Side-chain swaps in an antibody against a bacterial endonuclease

The target was a bacterial endonuclease, possibly a single domain of it: MVIVYVLQGTKRRYVGITNNLERRLREHASSSHSEKLIGPHHPLYTEKTESHAEARVREKFLKSGQGRDYLKQKFPDT

The starting antibody Fv, with its heavy (HC) and light (LC) chains each numbered sequentially: VH: EVQLVESGGGLVQPGKSLKLSCEASGFFFSLSEMHWVRQAPGRGLESVAYISGSGGITKYADAVKGRFTVSRDNAKNLLFLQMNILKSEDTAMYYCARFGPFRAYWGQGTMVTVSS VL: DIQMTQSPSSLPASLGDRVTINCQASQDIKKGLNWYQQKPGKAPKLLIYYANNLADGVPSRFSGSGSGRDSSFTISSLESEDIGSYYCQQGYYNPYTFGPGTKLEIK

Backbone model:
């Protein structure tokens, strides 16, 4: 099981995939690199997938122009 | 696996109230916006209500504004639809739904019949 | 609420036909248009999301196109299992709204 997730930060949104969401969120919270690029942040969106290949396809969509439009529509000010 | 299970439907008289529930599992419910959609027998699909993941934003179809209230309990993974001042036009199968960009998930529905 | 229209309302067709269903929104919804199939007694099934993307497990004979206010849905070669009702749905503005449906009949 692989999870596609979106973080809303004060500086930008971040899209990623992971097989352990709790661990990955802790890594983002404690990372000076994540703080510089994203700022203080929180999860907006997650979706479980059955394979890494499926997760990567969804990650690519969410990173695309269409995906950014979808996320802006769904989460306009969060 | 994602599951949505509606309950609370039944036969009610016009002017009465009914509360529907939807139990969600298999996804991060508190991060997911949710919808109620209905379908009258032999008719098309009609969106009824929308609620954001936190519950802070709700939207309603014009036909139900002021009569229906959508709510959620994120600790219990429950979605609700409070239906007041029911009319015969509210007779329908009621679905809870999660609309994502890649998949849509529907429950099996719960039937509400408003008849005198 | 965004008004959605759909044509035709009923579509008789023969196996192997190419069929097209049209959908219009009352205002610009960009590519925020989805297509659903509903079989009698079943919940709707997502076929096409974001105007032209196939949902998981959907046969390639189904396709969608369009943007702005106008969208279309096509079955390239009709099969007997495609009987049912088809709905467009705008997923751009909340609350989402559905078209009135197209009943696809074989023969």
């Amino acid at each position: 099981m692989v999870i596609v997730y979106v973080l809303q930060g004060t500086k930008r949104r971040y899209v990623g995939i992971t097989n352990n969401l709790e661990r990955r969120l802790r890594e983002h919270a404690s990372s000076s690199h994540s703080e510089k690029l994203i700022g203080p942040h929180h999860p907006l969106y997650t979706e479980k997938t059955e394979s890494h290949a499926e997760a990567r396809v969804r990650e690519k969509f969410l990173k695309s122009g269409q995906g950014r439009d979808y996320l802006k529509q769904k989460f306009p000010d969060t | 696996e994602v599951q949505l299970v509606e309950s609370g439907g039944g036969l009610v008289q016009p002017g009465k109230s009914l509360k529907l529930s939807c139990e969600a599992s298999g996804f991060f419910f508190s991060l997911s916006e949710m919808h109620w959609v209905r379908q009258a027998p032999g008719r098309g699909l009609e969106s009824v209500a929308y609620i954001s993941g936190s519950g802070g934003i709700t939207k309603y179809a014009d036909a139900v504004k002021g009569r229906f209230t959508v709510s959620r309990d994120n600790a219990k993974n429950l979605l609700f639809l409070q239906m007041n001042i029911l009319k015969s036009e509210d007779t329908a199968m009621y679905y809870c739904a999660r609309f994502g960009p890649f998949r849509a998930y529907w429950g099996q529905g719960t039937m509400v019949t408003v008849s005198s | 609420d965004i008004q959605m229209t759909q044509s035709p309302s009923s579509l008789p067709a023969s196996l192997g036909d190419r069929v097209t269903i049209n959908c219009q929104a009352s205002q610009d919804i960009k590519k925020g248009l989805n297509w659903y199939q509903q079989k009698p007694g079943k919940a709707p099934k997502l076929l096409i999301y974001y105007a032209n993307n196939l949902a998981d497990g959907v046969p390639s004979r189904f396709s969608g196109s369009g943007s702005g206010r106008d969208s279309s849905f096509t079955i390239s070669s009709l099969e007997s299992e495609d009987i049912g009702s088809y709905y467009c749905q705008q997923g751009y503005y909340n609350p989402y709204t559905f078209g009135p449906g197209t009943k696809l009949e074989i023969k």

Every structure and outcome here reflects a model's prediction, and none was measured in a lab.

Trial 1. LC N53L raised predicted affinity over the starting design. In CDR-L2, Asn53 had only grazed target Gln66, whereas leucine settled against target Phe61, an aromatic ring that plausibly suited a nonpolar partner. Contacts shifted elsewhere too: HC Arg103 gained a salt bridge to target Glu47, for instance, while HC Glu33 lost one to target Lys74. The variant became the reference, the best design so far and the base for subsequent swaps.

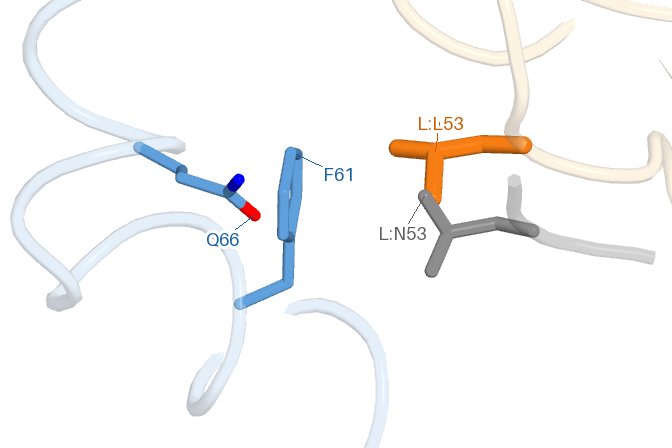
LC N53L near target Phe61 and Gln66, with the old side chain in gray, the new one in orange and target residues in blue. In every panel, a dashed line is a polar contact in that particular model; the discussion ignores those that don't recur across predictions.

Trial 2. With HC F102T, the design scored far below the reference. Phe102, in CDR-H3, had nestled among target Tyr45, Arg58, Phe61 and Leu62, and the model could not place the threonine variant with confidence. A small, polar side chain probably left much of that largely hydrophobic surface uncovered.

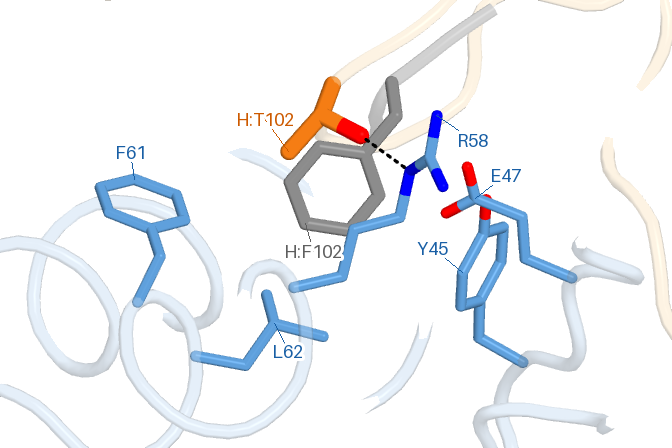
HC F102T with target Tyr45, Glu47, Arg58, Phe61 and Leu62.

Trial 3. HC F99L + LC Y50M was expected to be a weaker binder. HC Phe99 in CDR-H3 had hydrogen-bonded to target Lys74 through its backbone, and LC Tyr50 in CDR-L2 had rested against target Gln66, Tyr70 and Gln73. Both swaps removed an aromatic ring, but with the variant's pose uncertain, neither could be singled out.

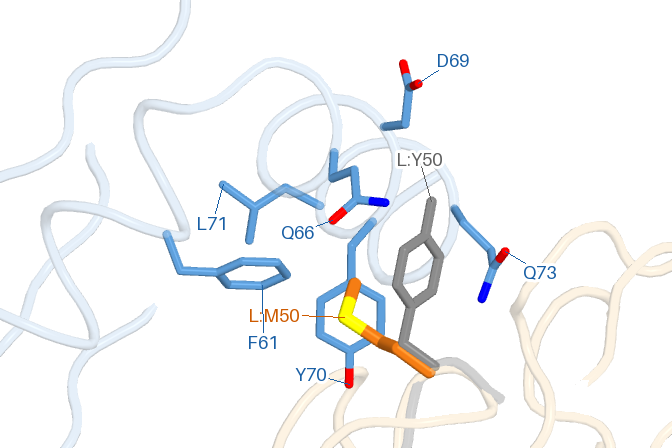
LC Y50M, laid onto the earlier design's pose, with target Phe61, Gln66, Asp69, Tyr70, Leu71 and Gln73.

Trial 4. HC L31I left predicted affinity about the same. This CDR-H1 position touched target Pro43 with either leucine or isoleucine, as might be expected of equally sized hydrophobic side chains. The reference kept its leucine.

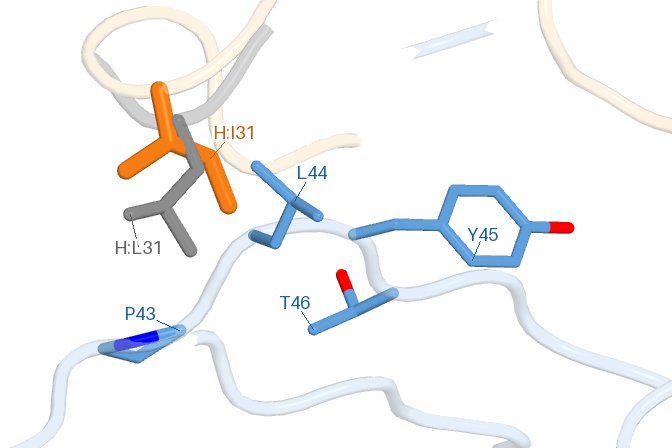
HC L31I beside target Pro43, Leu44, Tyr45 and Thr46.

Trial 5. Predicted affinity fell sharply with HC F99W + LC Y50A, and no reliable complex emerged. Alanine could hardly cover the patch of target Gln66, Tyr70 and Gln73 as LC Tyr50 had. The bulkier tryptophan may also have disturbed the HC loop and its backbone bond to target Lys74, so either swap could have contributed.

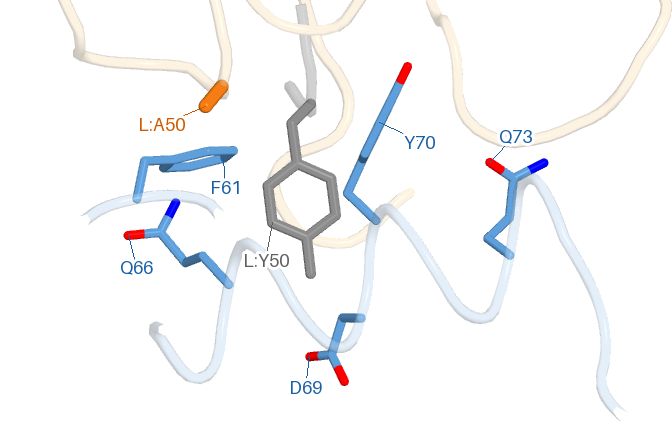
LC Y50A with target Phe61, Gln66, Asp69, Tyr70 and Gln73.

Trial 6. HC Y105R scored far below the reference. Tyr105, at the end of CDR-H3, had formed a hydrogen bond with target Glu47. Arginine could in principle pair with that acid, yet the model found no convincing arrangement. Perhaps the rigid ring positioned the bond, or supported the loop, in a way a flexible charged chain could not.

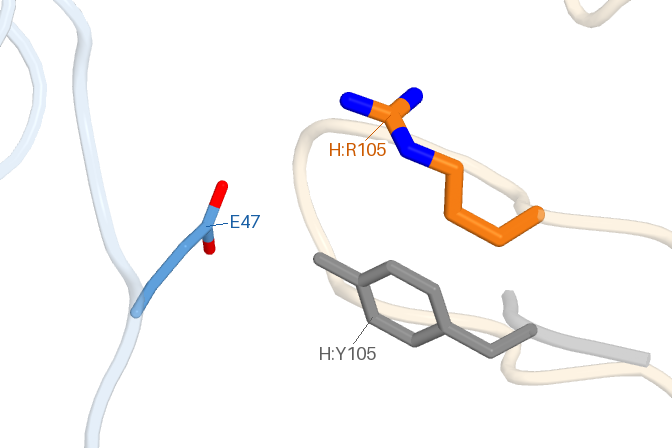
HC Y105R and target Glu47.

Trial 7. LC L53Y + LC Y92E was expected to be a much weaker binder. Leu53 had lain against target Phe61, and Tyr92 in CDR-L3 against target Gln73. Tyrosine may have crowded the former site, while glutamate put a charge in place of a broad ring at the latter. The pose was too doubtful to tell which mattered.

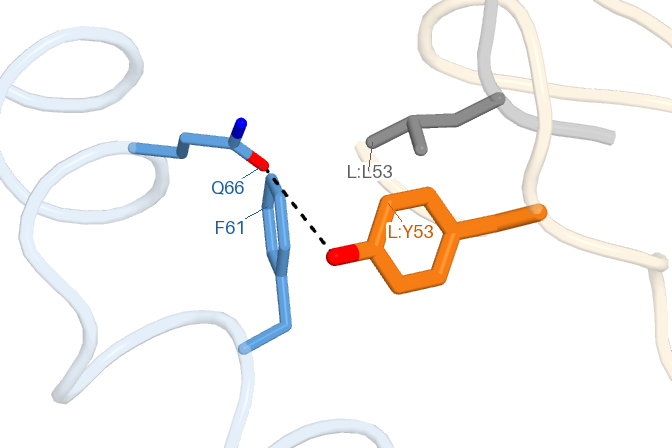
LC L53Y near target Phe61 and Gln66.

Trial 8. LC Y50K, made alone, sent predicted affinity steeply down and left the binding geometry unresolved. This isolated the position that had faced target Gln66, Tyr70 and Gln73. Together with the methionine and alanine variants, it suggested that the helix carrying those residues favored tyrosine's flat face over a flexible or small side chain.

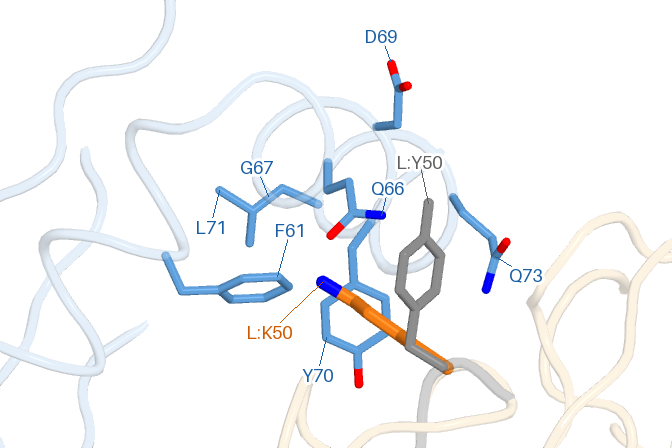
LC Y50K, laid onto the earlier design's pose, with target Phe61, Gln66, Asp69, Tyr70, Leu71 and Gln73.

Trial 9. The LC D56K variant scored below the reference. Asp56, in CDR-L2, had formed a salt bridge with target Arg58 while sitting near the like charge of target Glu54. Reversing the charge would exchange attraction and repulsion. The result hinted that the Arg58 pairing mattered more, although there was no dependable pose to confirm it.

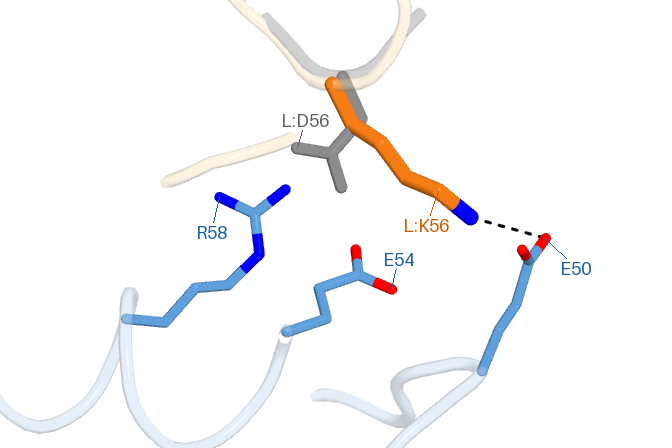
LC D56K with target Glu50, Glu54 and Arg58.

Trial 10. HC P101L + LC Y49F produced a large rise in predicted affinity. In CDR-H3, Pro101 had touched target Tyr45, Tyr70 and Phe75, with a backbone hydrogen bond to Tyr70. Leucine kept that bond and contact with both tyrosines, left Phe75, and reached target Leu62, Leu71 and Lys74. It also added a backbone bond to Tyr45, possibly because leucine has the amide hydrogen that proline lacks. LC framework position 49 met target Tyr70 with or without its hydroxyl, and HC Arg103 lost its salt bridge to target Glu47. Better filling of a hydrophobic hollow seemed a likely explanation, but the swaps were never separated. Both entered the new reference.

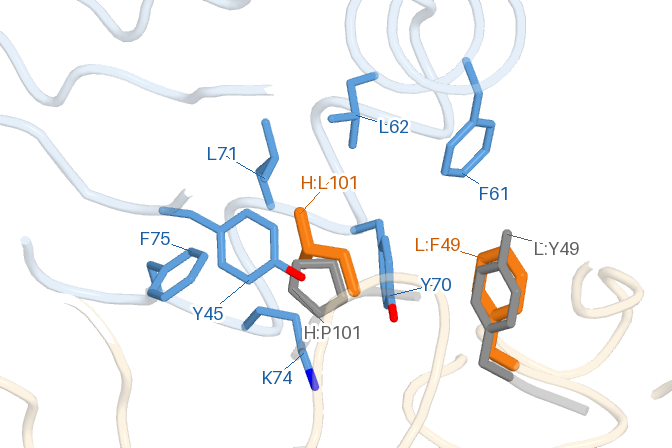
HC P101L + LC Y49F with target Tyr45, Phe61, Leu62, Tyr70, Leu71, Lys74 and Phe75.

Trial 11. HC R98N + LC F49A scored far below this reference. HC Arg98 in CDR-H3 had hydrogen-bonded to the backbone of target Thr46, and LC Phe49 had leaned on target Tyr70. Neither shorter replacement held a steady contact, presumably for lack of reach. HC Leu101 gained a backbone bond to target Glu47, but lost touch with target Leu71, and the bond from HC Tyr105 to Glu47 disappeared. The losses could not be assigned to one swap.

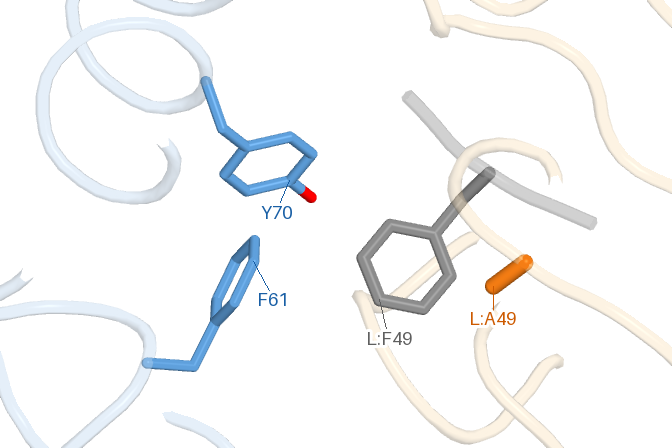
LC F49A near target Phe61 and Tyr70.

Trial 12. Predicted affinity dropped heavily with HC L31F + HC L101G, and the variant had no trustworthy pose. Glycine removed the side chain that had sat among target Tyr45, Leu62, Tyr70, Leu71 and Lys74, and may have loosened the loop as well. Phenylalanine added bulk where Leu31 had met target Pro43, so its share of the effect remained unknown.

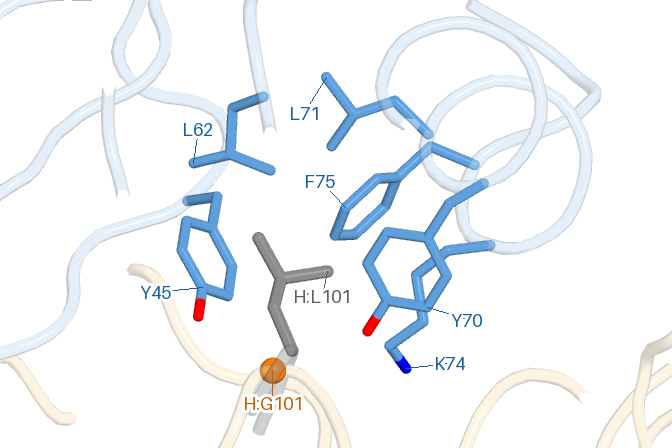
HC L101G with target Tyr45, Leu62, Tyr70, Leu71, Lys74 and Phe75.

Trial 13. HC G26M + HC F102W was expected to be a weaker binder. Gly26 in CDR-H1 had just brushed target Lys48, and methionine made no lasting contact. Tryptophan retained phenylalanine's partners, target Arg58, Phe61 and Leu62, but neighboring HC Leu101 lost contact with target Leu71. The larger ring may have nudged the loop, though losing glycine's flexibility could also have counted.

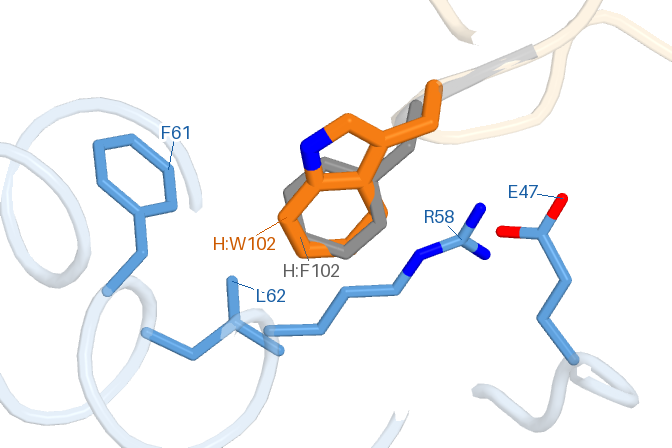
HC F102W with target Glu47, Arg58, Phe61 and Leu62.

Trial 14. HC L31I, tried on the current reference, scored above it. Isoleucine kept the contact with target Pro43 and now reached target Tyr45, while HC Phe28 also met Pro43. The same swap had been neutral in trial 4, before HC P101L + LC Y49F. Since HC Leu101 also engaged Tyr45, the updated interface may have presented that strand more favorably to isoleucine. The swap was carried forward.

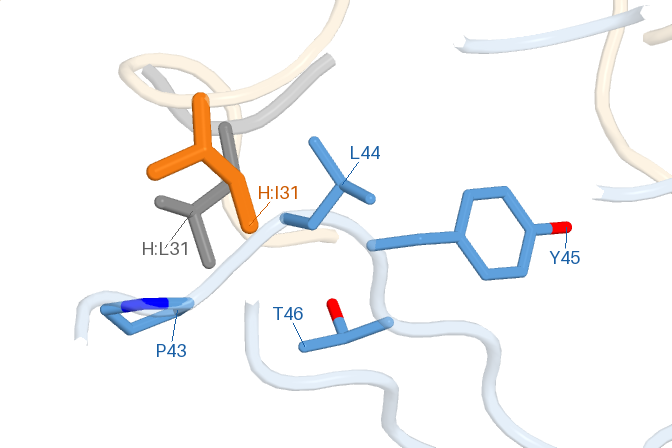
HC L31I beside target Pro43, Leu44, Tyr45 and Thr46.

Trial 15. HC F102T cut predicted affinity sharply, as it had in trial 2. Threonine formed a hydrogen bond with target Arg58 but gave up phenylalanine's packing against Arg58, Phe61 and Leu62. HC Arg103 now sat near the like charge of Arg58, HC Phe28 lost target Pro43, and LC Tyr50 lost target Gln66. A new polar bond apparently could not replace the ring.

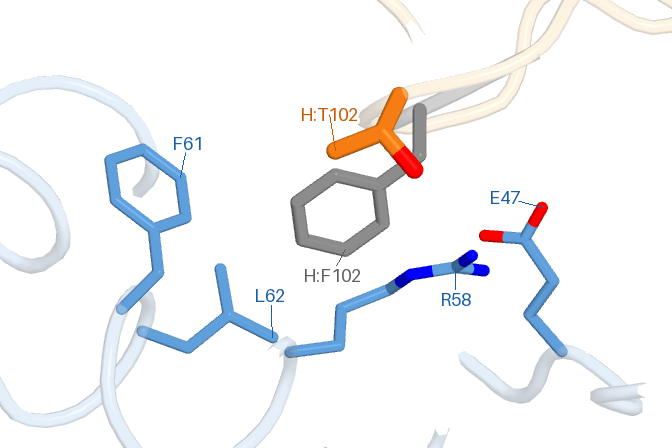
HC F102T with target Glu47, Arg58, Phe61 and Leu62.

The best design came from trial 14 and carried HC L31I + HC P101L + LC Y49F + LC N53L. It had a confidently modelled interface and was expected to be a much stronger binder than the start.

Its sequence was: VH: EVQLVESGGGLVQPGKSLKLSCEASGFFFSISEMHWVRQAPGRGLESVAYISGSGGITKYADAVKGRFTVSRDNAKNLLFLQMNILKSEDTAMYYCARFGLFRAYWGQGTMVTVSS VL: DIQMTQSPSSLPASLGDRVTINCQASQDIKKGLNWYQQKPGKAPKLLIFYANLLADGVPSRFSGSGSGRDSSFTISSLESEDIGSYYCQQGYYNPYTFGPGTKLEIK

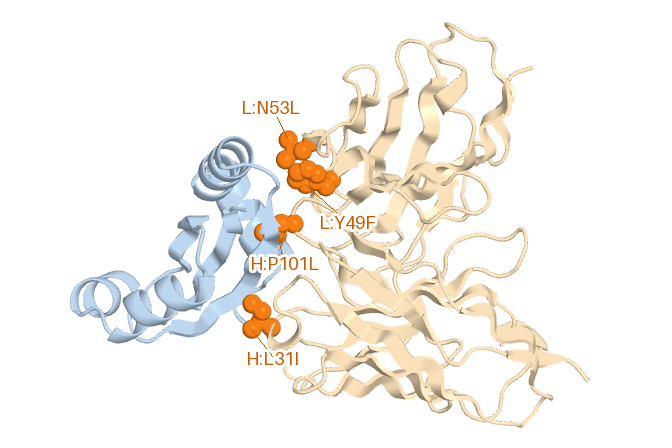
The whole final complex, with the target in pale blue, the binder in pale orange and side chains that differ from the start as orange spheres.

Overall, the predictions favored a hydrophobic center built on CDR-H3: leucine at HC 101 among target Tyr45, Leu62, Tyr70 and Leu71, and phenylalanine at HC 102 against target Arg58, Phe61 and Leu62. Around it, they favored aromatic rings at LC 49 and 50 beside target Tyr70, leucine at LC 53 on target Phe61, and, with that center in place, isoleucine at HC 31 on target Pro43 and Tyr45. The evidence for HC 101 and LC 49 came only from paired swaps.

At the polar edges, the favored design kept HC Tyr105 for target Glu47, LC Asp56 for target Arg58, and HC Arg98 for the backbone of target Thr46, the last also tested only in a pair. The predictions argued against shrinking the central side chains, trading the ring at HC 102 for a small polar group, and placing positive charges at LC 50, LC 56 or HC 105.